Designing a nanobody against a bacterial DUF1491 protein

The target was a small bacterial protein of the DUF1491 family. Its binding site spanned several strands, the neighbouring helices and their connecting loops, with both hydrophobic and charged side chains exposed.

Target sequence: MRVTTDFWVSALLRRVFSAGGFAAIVKRGATEAGAVFVMSRNRLGETALYGPAPQTSYDSARPDERHFSPLNVGEDTAALEARLEKEKRFDPDIWVVEIEAGQTPVEELISIAKL

Starting nanobody: EVQLVESGGRLVRTGGSLRLSCAASGFTFSSSWMGWFRQAPGKEREVVAAIGPSGDYIWHADFVKGRFTISRDNAKNTVYLQMNSLKPEDTAVYYCAAGRVYEYGPSGFYWGQGTQVTVSS

Structure prediction before any mutation:
């Protein structure tokens, strides 16, 4: 049985907390299957938005692993927020998780797809 | 306007107990993730405990497991931290934090002003 998005998000929150960061579900999506977007802020206050990586980065040996790509919206918080509003209007079933990284950077907490 | 007001911090002896409260207003508390952080002088702020909106998801840092318990009362819009077996290293300002509520809004989490806990040896 594939891991539900709800379970996967819960596991992410545990990883973030255990790594000394804080996380919250900003928008809950579809329980069984929904795309996950991650908005992060690092210890320097720099923000980033990550969305699902293209299918070509998919690893069939790890079907439950979610891969993320940075969304190239710049570092402007307003631009990140506008992009999330667009995604929510397109697909109301998405999840949005906000992470404030501690000592462990977000790049170690989620899998970033290779270009 | 979002407000988080911590209370209950005071001076206690090693081995003592203390209960912190955080009263929340200005958002739908029952839909928000809540947490407790602490910051000792000269140290970075660290997460102590977190709790999901319904209270079904609870996490405690290893350094407080078995001693501290986070809980929430959604009817009173309040999150608690029960602190037992207190040690001098627990001395810190304790902050309540809330995750963003419902709608995407400004980046970041909401923070209270903190309450001082001092544990004397």
């Amino acid at each position: 049985m594939r891991v539900t998005t709800d379970f996967w998000v819960s596991a992410l929150l545990r990883r973030v907390f255990s790594a000394g960061g804080f996380a919250a579900i900003v928008k809950r999506g579809a329980t069984e299957a929904g795309a996950v977007f991650v908005m992060s802020r690092n210890r320097l206050g720099e923000t980033a938005l990550y969305g699902p990586a293209p299918q070509t980065s998919y690893d069939s040996a790890r079907p439950d692993e979610r891969h993320f790509s940075p969304l190239n919206v710049g570092e402007d918080t307003a631009a990140l927020e506008a992009r999330l509003e667009k995604e929510k209007r397109f697909d109301p079933d998405i999840w949005v998780v906000e992470i404030e990284a501690g000592q462990t950077p977000v790049e170690e907490l989620i899998s970033i797809a290779k270009l | 306007e979002v407000q988080l007001v911590e209370s209950g911090g005071r001076l206690v002896r090693t081995g003592g107990s203390l209960r912190l409260s955080c009263a929340a207003s200005g958002f739908t508390f029952s839909s928000s993730w809540m947490g407790w952080f602490r910051q000792a002088p000269g140290k970075e702020r660290e997460v102590v405990a977190a709790i999901g909106p319904s209270g079904d998801y609870i996490w405690h840092a290893d350094f407080v497991k078995g001693r501290f318990t986070i809980s929430r009362d959604n009817a009173k819009n309040t999150v608690y931290l029960q602190m037992n077996s207190l040690k001098p290293e627990d001395t810190a300002v304790y902050y309540c934090a809330a995750g963003r509520v419902y709608e995407y809004g400004p980046s970041g989490f909401y923070w209270g002003q903190g309450t001082q806990v001092t544990v004397s040896s």

Numbering is sequential along each chain and follows no antibody scheme. All structures and changes in binding were computed by a model that judged predicted interfaces, and none was measured.

At the start, the binder's Trp33 in CDR1 lay against target Leu13, Phe17, Ala24 and Ile25, while Ala50, Tyr57 and Trp59 in CDR2 gathered around target Phe17. Framework Phe37 and CDR3 Phe109 met target Phe22. Each mutant was made from the best design so far and compared with it.

1. Y57F/G99L/Y104M was predicted to be beneficial. In CDR2, Phe57 kept the tyrosine's contacts with target Arg14 and Phe17 and also reached Ser10 and Leu13. In CDR3, Leu99 settled against target Phe22, Ala23, Ala24 and Glu98, a surface the glycine had only grazed, while Met104 found no steady partner. Binder Trp33 gained a hydrogen bond to the backbone of target Ile25, and a salt bridge from binder Glu103 to target Lys88 appeared as that from binder Glu44 to target Arg43 disappeared. Broader hydrophobic packing probably helped, though no swap was isolated. All three were carried forward.

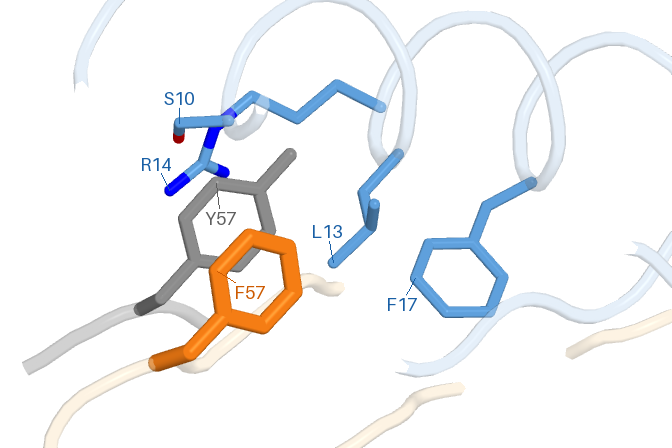
Y57F, with the old side chain in gray, the new one in orange, and target Ser10, Leu13, Arg14 and Phe17 in blue. The close-ups each come from a single predicted structure, whose polar contacts are dashed; the description keeps to bonds found in a majority of the models.

2. G35Y/F57Q/G105A scored far below the best design so far. The nanobody could no longer be placed reliably, so there were no new contacts to read. Tyrosine may have been too large for the space between binder Gly35 and target Phe22, or polar glutamine a poor substitute for the Phe57 ring on the target helix.

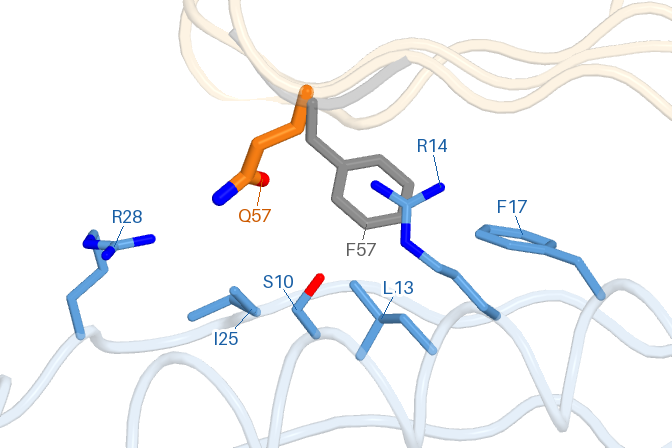
F57Q laid onto the earlier design's pose, with target Ser10, Leu13, Arg14, Phe17, Ile25 and Arg28.

3. With G35I alone, predicted affinity rose. This CDR1 glycine had scarcely reached target Phe22, whereas isoleucine packed against both Phe17 and Phe22. Framework Arg45 also gained contact with target Phe22 and a hydrogen bond to the backbone of Gly20, although binder Leu99 let go of Phe22. A medium-sized aliphatic side chain seemed to fill a gap beside the target's aromatic rings. This mutant became the best design so far.

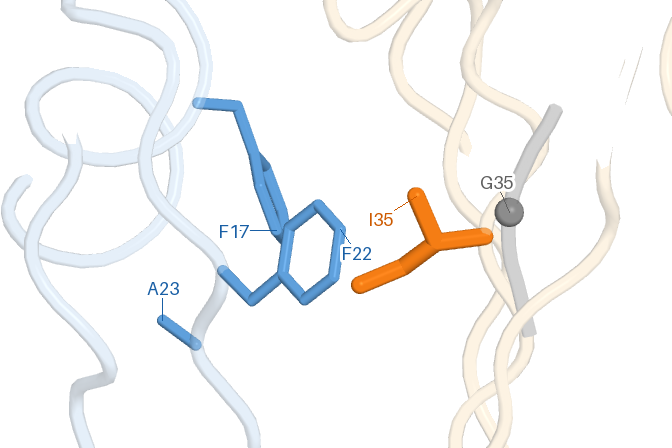
G35I beside target Phe17, Phe22 and Ala23.

4. F109W was predicted to be neutral. In CDR3, tryptophan covered target Phe22, Ala23, Ala24 and Glu100 just as phenylalanine had, and the salt bridge from binder Glu103 to target Lys88 was lost. The larger ring found no new partners, and Phe109 stayed.

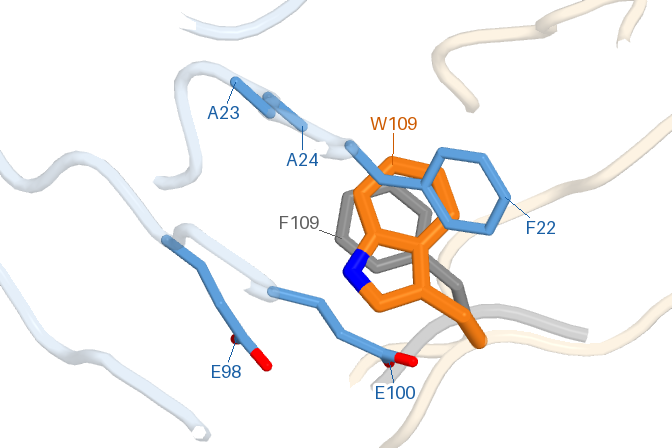
F109W against target Phe22, Ala23, Ala24, Glu98 and Glu100.

5. W33M/A50F/W59Q was expected to hurt badly, and it gave no trustworthy complex. The swaps removed the binder's tryptophans from target Leu13, Ala24 and Ile25 and from Arg14, Phe17 and Ser18. They also put a ring where the small Ala50 already touched target Phe17. Lost packing and crowding were both plausible causes.

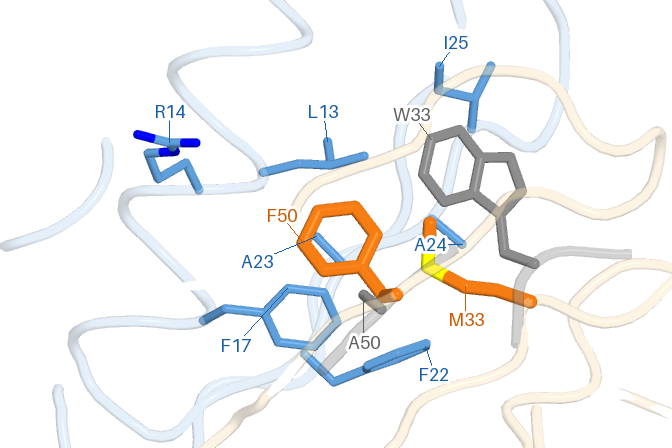
W33M and A50F among target Leu13, Arg14, Phe17 and Phe22 through Ile25.

6. Predicted affinity fell steeply with P106G/S107T/G108F. In CDR3, Thr107 kept the serine's hydrogen bond to target Glu98 but lost its backbone bond to Glu81, and neither Gly106 nor Phe108 held a contact. The nanobody shifted, breaking the bonds from binder Trp33 and Arg45 to the target backbone. Replacing both a proline and a glycine may have changed the loop's preferred shape.

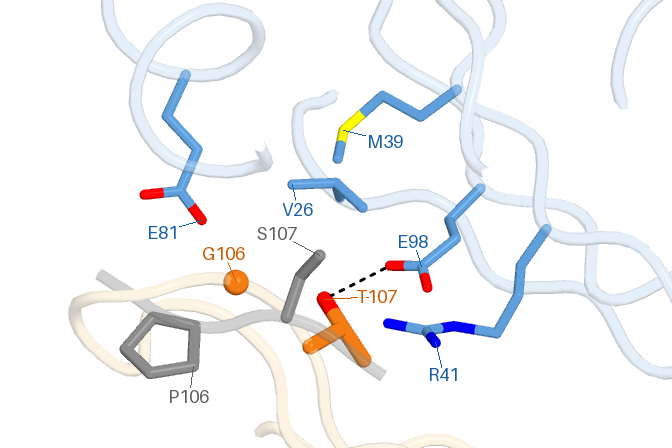
S107T and P106G near target Val26, Met39, Arg41, Glu81 and Glu98.

7. L99Y/S107G/F109Y was predicted to be strongly deleterious. Binder Tyr99 added contact with target Val26 and a hydrogen bond to Glu98. However, Gly107 gave up the serine's bonds to target Glu81 and Glu98, Tyr109 no longer covered target Ala23 and Ala24, and several framework contacts went. These losses apparently outweighed the gains.

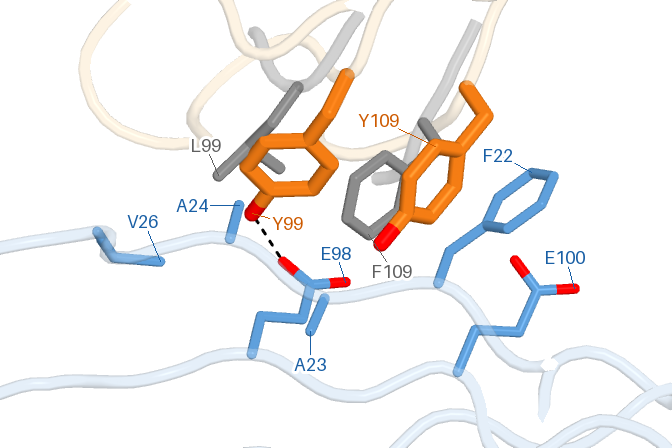
F109Y and L99Y with target Phe22, Ala23, Ala24, Val26, Glu98 and Glu100.

8. F57I/L99W/G105Y scored far lower, with no dependable binding geometry. It took the binder's ring off the helix around target Phe17 and added bulky CDR3 rings near target Ala24 and Glu81. The blame could not be divided among the swaps.

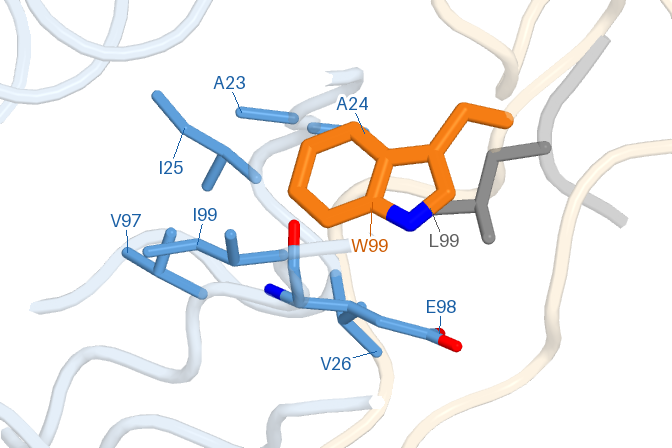
L99W laid onto the earlier design's pose, with target Ala23 through Val26 and Val97 through Ile99.

9. F57L/A97S/S107K was expected to hurt severely, and the model could not settle on a placement. Binder position 57 again lost its ring, position 97 became polar where it had touched target Phe22, and a long lysine replaced the serine bonded to target Glu81 and Glu98. Any of these could have contributed.

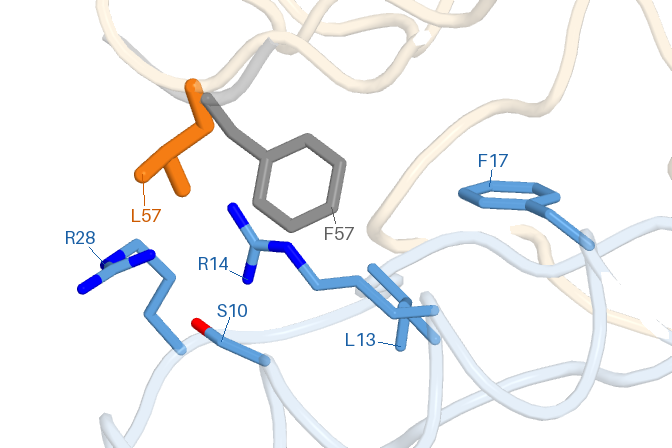
F57L superposed on the earlier design's pose, with target Ser10, Leu13, Arg14, Phe17 and Arg28.

10. L99I/S107G/G108K left predicted affinity about level. Binder Ile99 kept target Ala24 and traded Glu98 for Phe22 and Ala23. Gly107 bonded through its backbone to target Arg41 and Glu98, Lys108 had no lasting partner, and binder Pro106 came to rest on target Met39, Thr77 and Leu80. The Ser107 side chain therefore seemed dispensable in this setting, but the swaps were not kept.

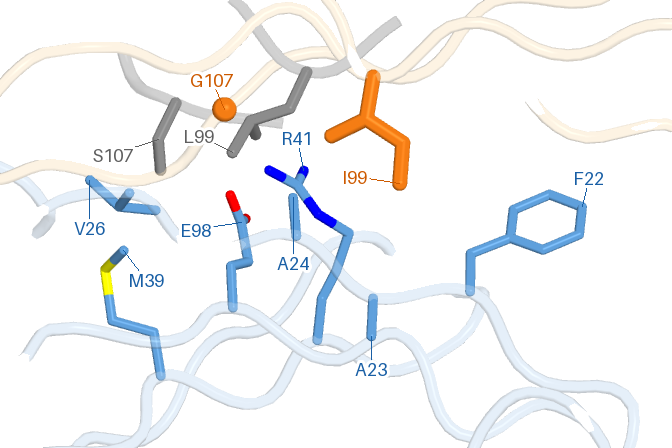
L99I and S107G with target Phe22, Ala23, Ala24, Val26, Met39, Arg41 and Glu98.

11. W33M by itself was predicted to be highly deleterious and left the complex uncertain. The tryptophan had covered target Leu13, Ala24 and Ile25 and bonded to the Ile25 backbone. Flexible methionine probably could not replace that broad, flat surface. This swap alone would have been enough to account for the drop in mutant 5.

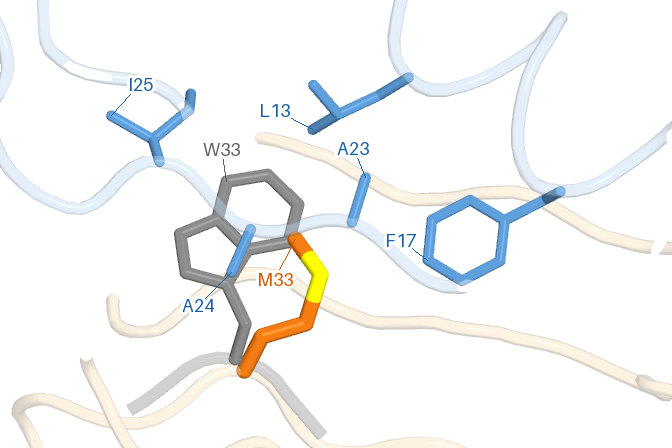
W33M beside target Leu13, Phe17, Ala23, Ala24 and Ile25.

12. With the single swap F57R, predicted affinity fell sharply and no convincing pose remained. Phenylalanine had lain across target Ser10, Leu13, Arg14 and Phe17. Arginine would bring a positive charge to this partly hydrophobic patch, next to the target's own Arg14, which was a likely reason for the loss.

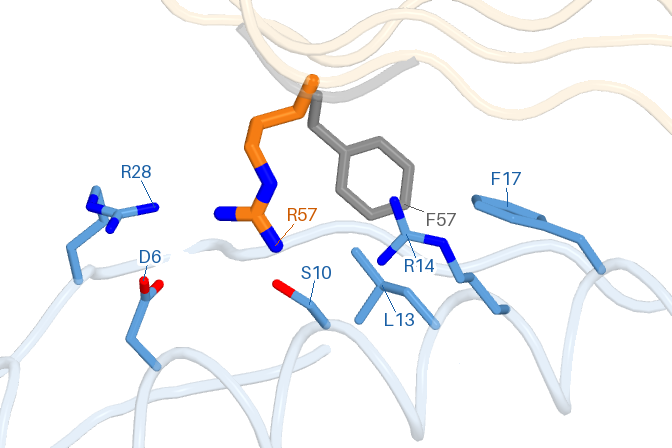
F57R laid onto the earlier design's pose, with target Asp6, Ser10, Leu13, Arg14, Phe17 and Arg28.

13. W33T/I35G/F57R scored far below the best design so far and could not be docked with confidence. Besides carrying the arginine of mutant 12, it removed the ring over target Leu13 and Ile25 and emptied the space beside target Phe17 and Phe22.

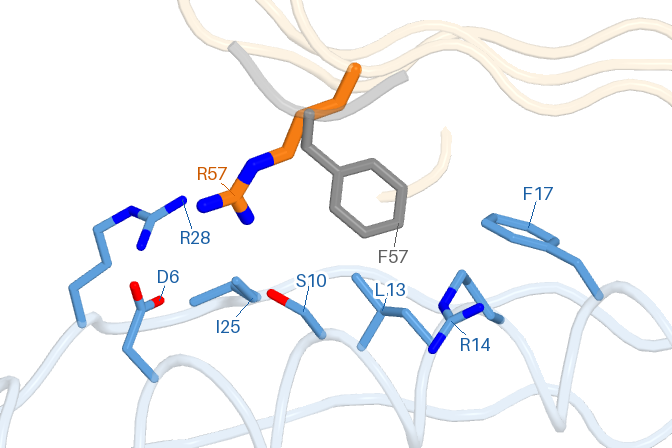
F57R with target Asp6, Ser10, Leu13, Arg14, Phe17, Ile25 and Arg28.

14. I35G/F57Y/G105E was expected to hurt greatly, and its placement was unreliable. Binder Gly35 and Tyr57 had coexisted in the starting design, so neither ruled out a modelled complex. Restoring them probably gave back packing around target Phe17, while the new Glu105 may have been repelled by target Glu81.

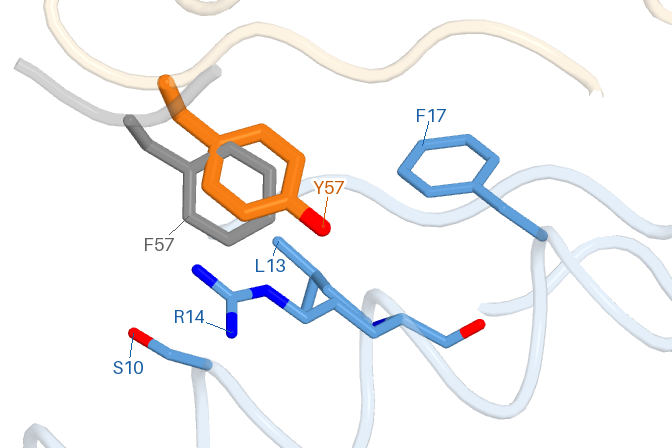
F57Y against target Ser10, Leu13, Arg14 and Phe17.

15. I35G/F57R/M104D was predicted to be very deleterious, again without a clear pose. F57R could account for this, perhaps compounded by losing the Ile35 packing. Binder Met104 had made no steady contact, and the effect of aspartate there could not be separated.

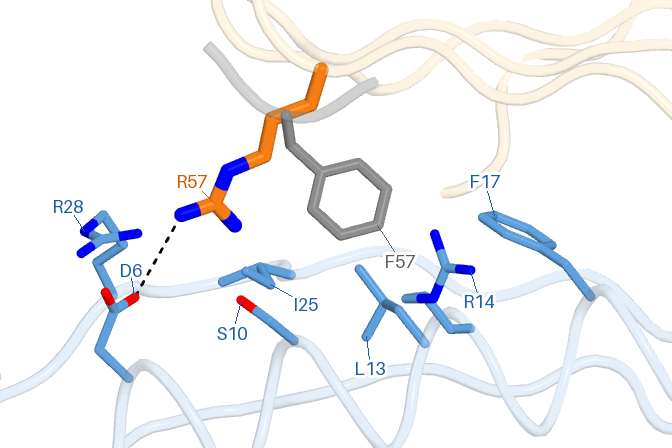
F57R among target Asp6, Ser10, Leu13, Arg14, Phe17, Ile25 and Arg28.

16. Predicted affinity fell a long way with F57Y/L99G/M104Y, and the interface could not be modelled reliably. All the swaps of mutant 1 were undone, removing the leucine that had rested on target Ala24 and Glu98. Keeping binder Ile35 did not compensate, though the old contacts did not explain why the pose was lost altogether.

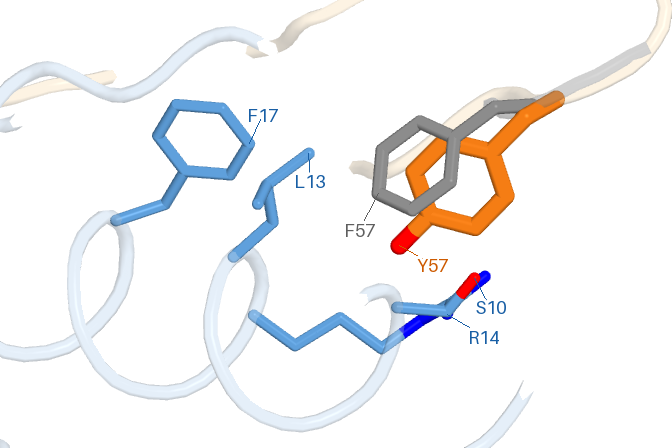
F57Y superposed on the earlier design's pose, with target Ser10, Leu13, Arg14 and Phe17.

17. W33Y/Y102G/G105V scored above the best design so far. Binder Tyr33 kept the packing on target Leu13, Ala24 and Ile25 without the tryptophan's hydrogen bond, suggesting that the ring mattered more than the bond. In CDR3, position 102 had no steady contact before or after, while Val105 pressed on target Glu81, which glycine had only brushed. Binder Met104 now lay against target Lys27, Leu84 and Lys88, and binder Glu103 lost its salt bridge. Closer seating of the loop may have explained the gain, but no single swap could be credited. All three were carried forward.

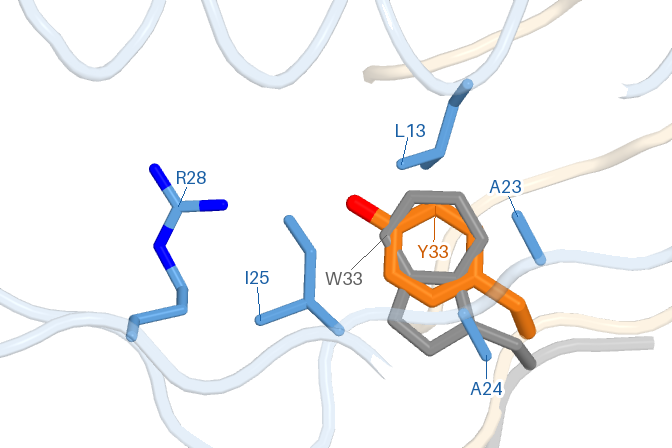
W33Y with target Leu13, Ala23, Ala24, Ile25 and Arg28.

18. I58E was predicted to be strongly deleterious. The CDR2 isoleucine had only skimmed target Arg14, and glutamate made a backbone hydrogen bond to it. Farther away, binder Pro106 lost contact with target Leu80, and binder Phe109 lost a backbone bond to target Glu100. The local contacts did not explain so large a drop.

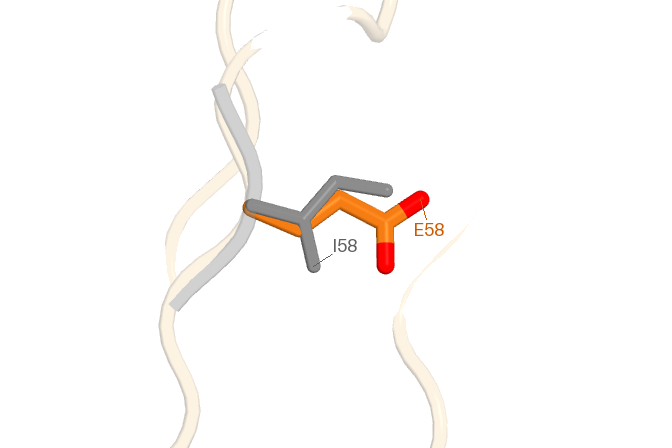
I58E, with no target residue near enough to be drawn.

The best design overall was mutant 17, carrying W33Y/G35I/Y57F/G99L/Y102G/Y104M/G105V. Its predicted binding was far better than that of the starting nanobody, and its interface was modelled with confidence.

Final nanobody: EVQLVESGGRLVRTGGSLRLSCAASGFTFSSSYMIWFRQAPGKEREVVAAIGPSGDFIWHADFVKGRFTISRDNAKNTVYLQMNSLKPEDTAVYYCAALRVGEMVPSGFYWGQGTQVTVSS

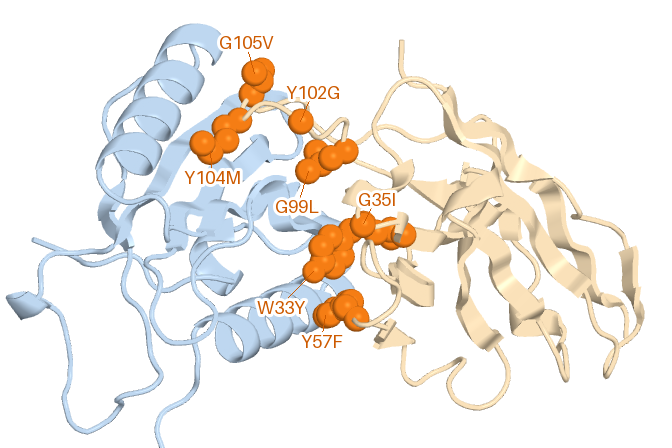
The whole final complex, with the target in pale blue, the binder in pale orange and the side chains that differ from the start as orange spheres.

The predictions favored a binder that enclosed target Phe17 and Phe22 in hydrophobic side chains. Binder Ile35 touched both rings and was the only gain traced to a single swap. Binder Ala50, Phe57 and Trp59 surrounded the first ring, while Ala97, Phe109 and framework residues including Phe37, Arg45 and Val47 covered the second. The preferred binder residues were an aromatic at 33, either tryptophan or tyrosine, and phenylalanine at 57, although only arginine was tested there alone. Leucine or isoleucine suited position 99, and phenylalanine or tryptophan suited 109.

The predictions also favored a CDR3 lying along the target helix from Thr77 to Lys88, with nonpolar Met104, Val105 and Pro106 making contact. Packing seemed to count for more than individual polar bonds, which were sometimes lost as designs improved. The clearest things to avoid in the binder were methionine at 33, arginine at 57 and glutamate at 58. Large rings at 35, 50, 99, 105 or 108 also accompanied steep predicted losses, but always alongside other swaps, so the case against them was less certain.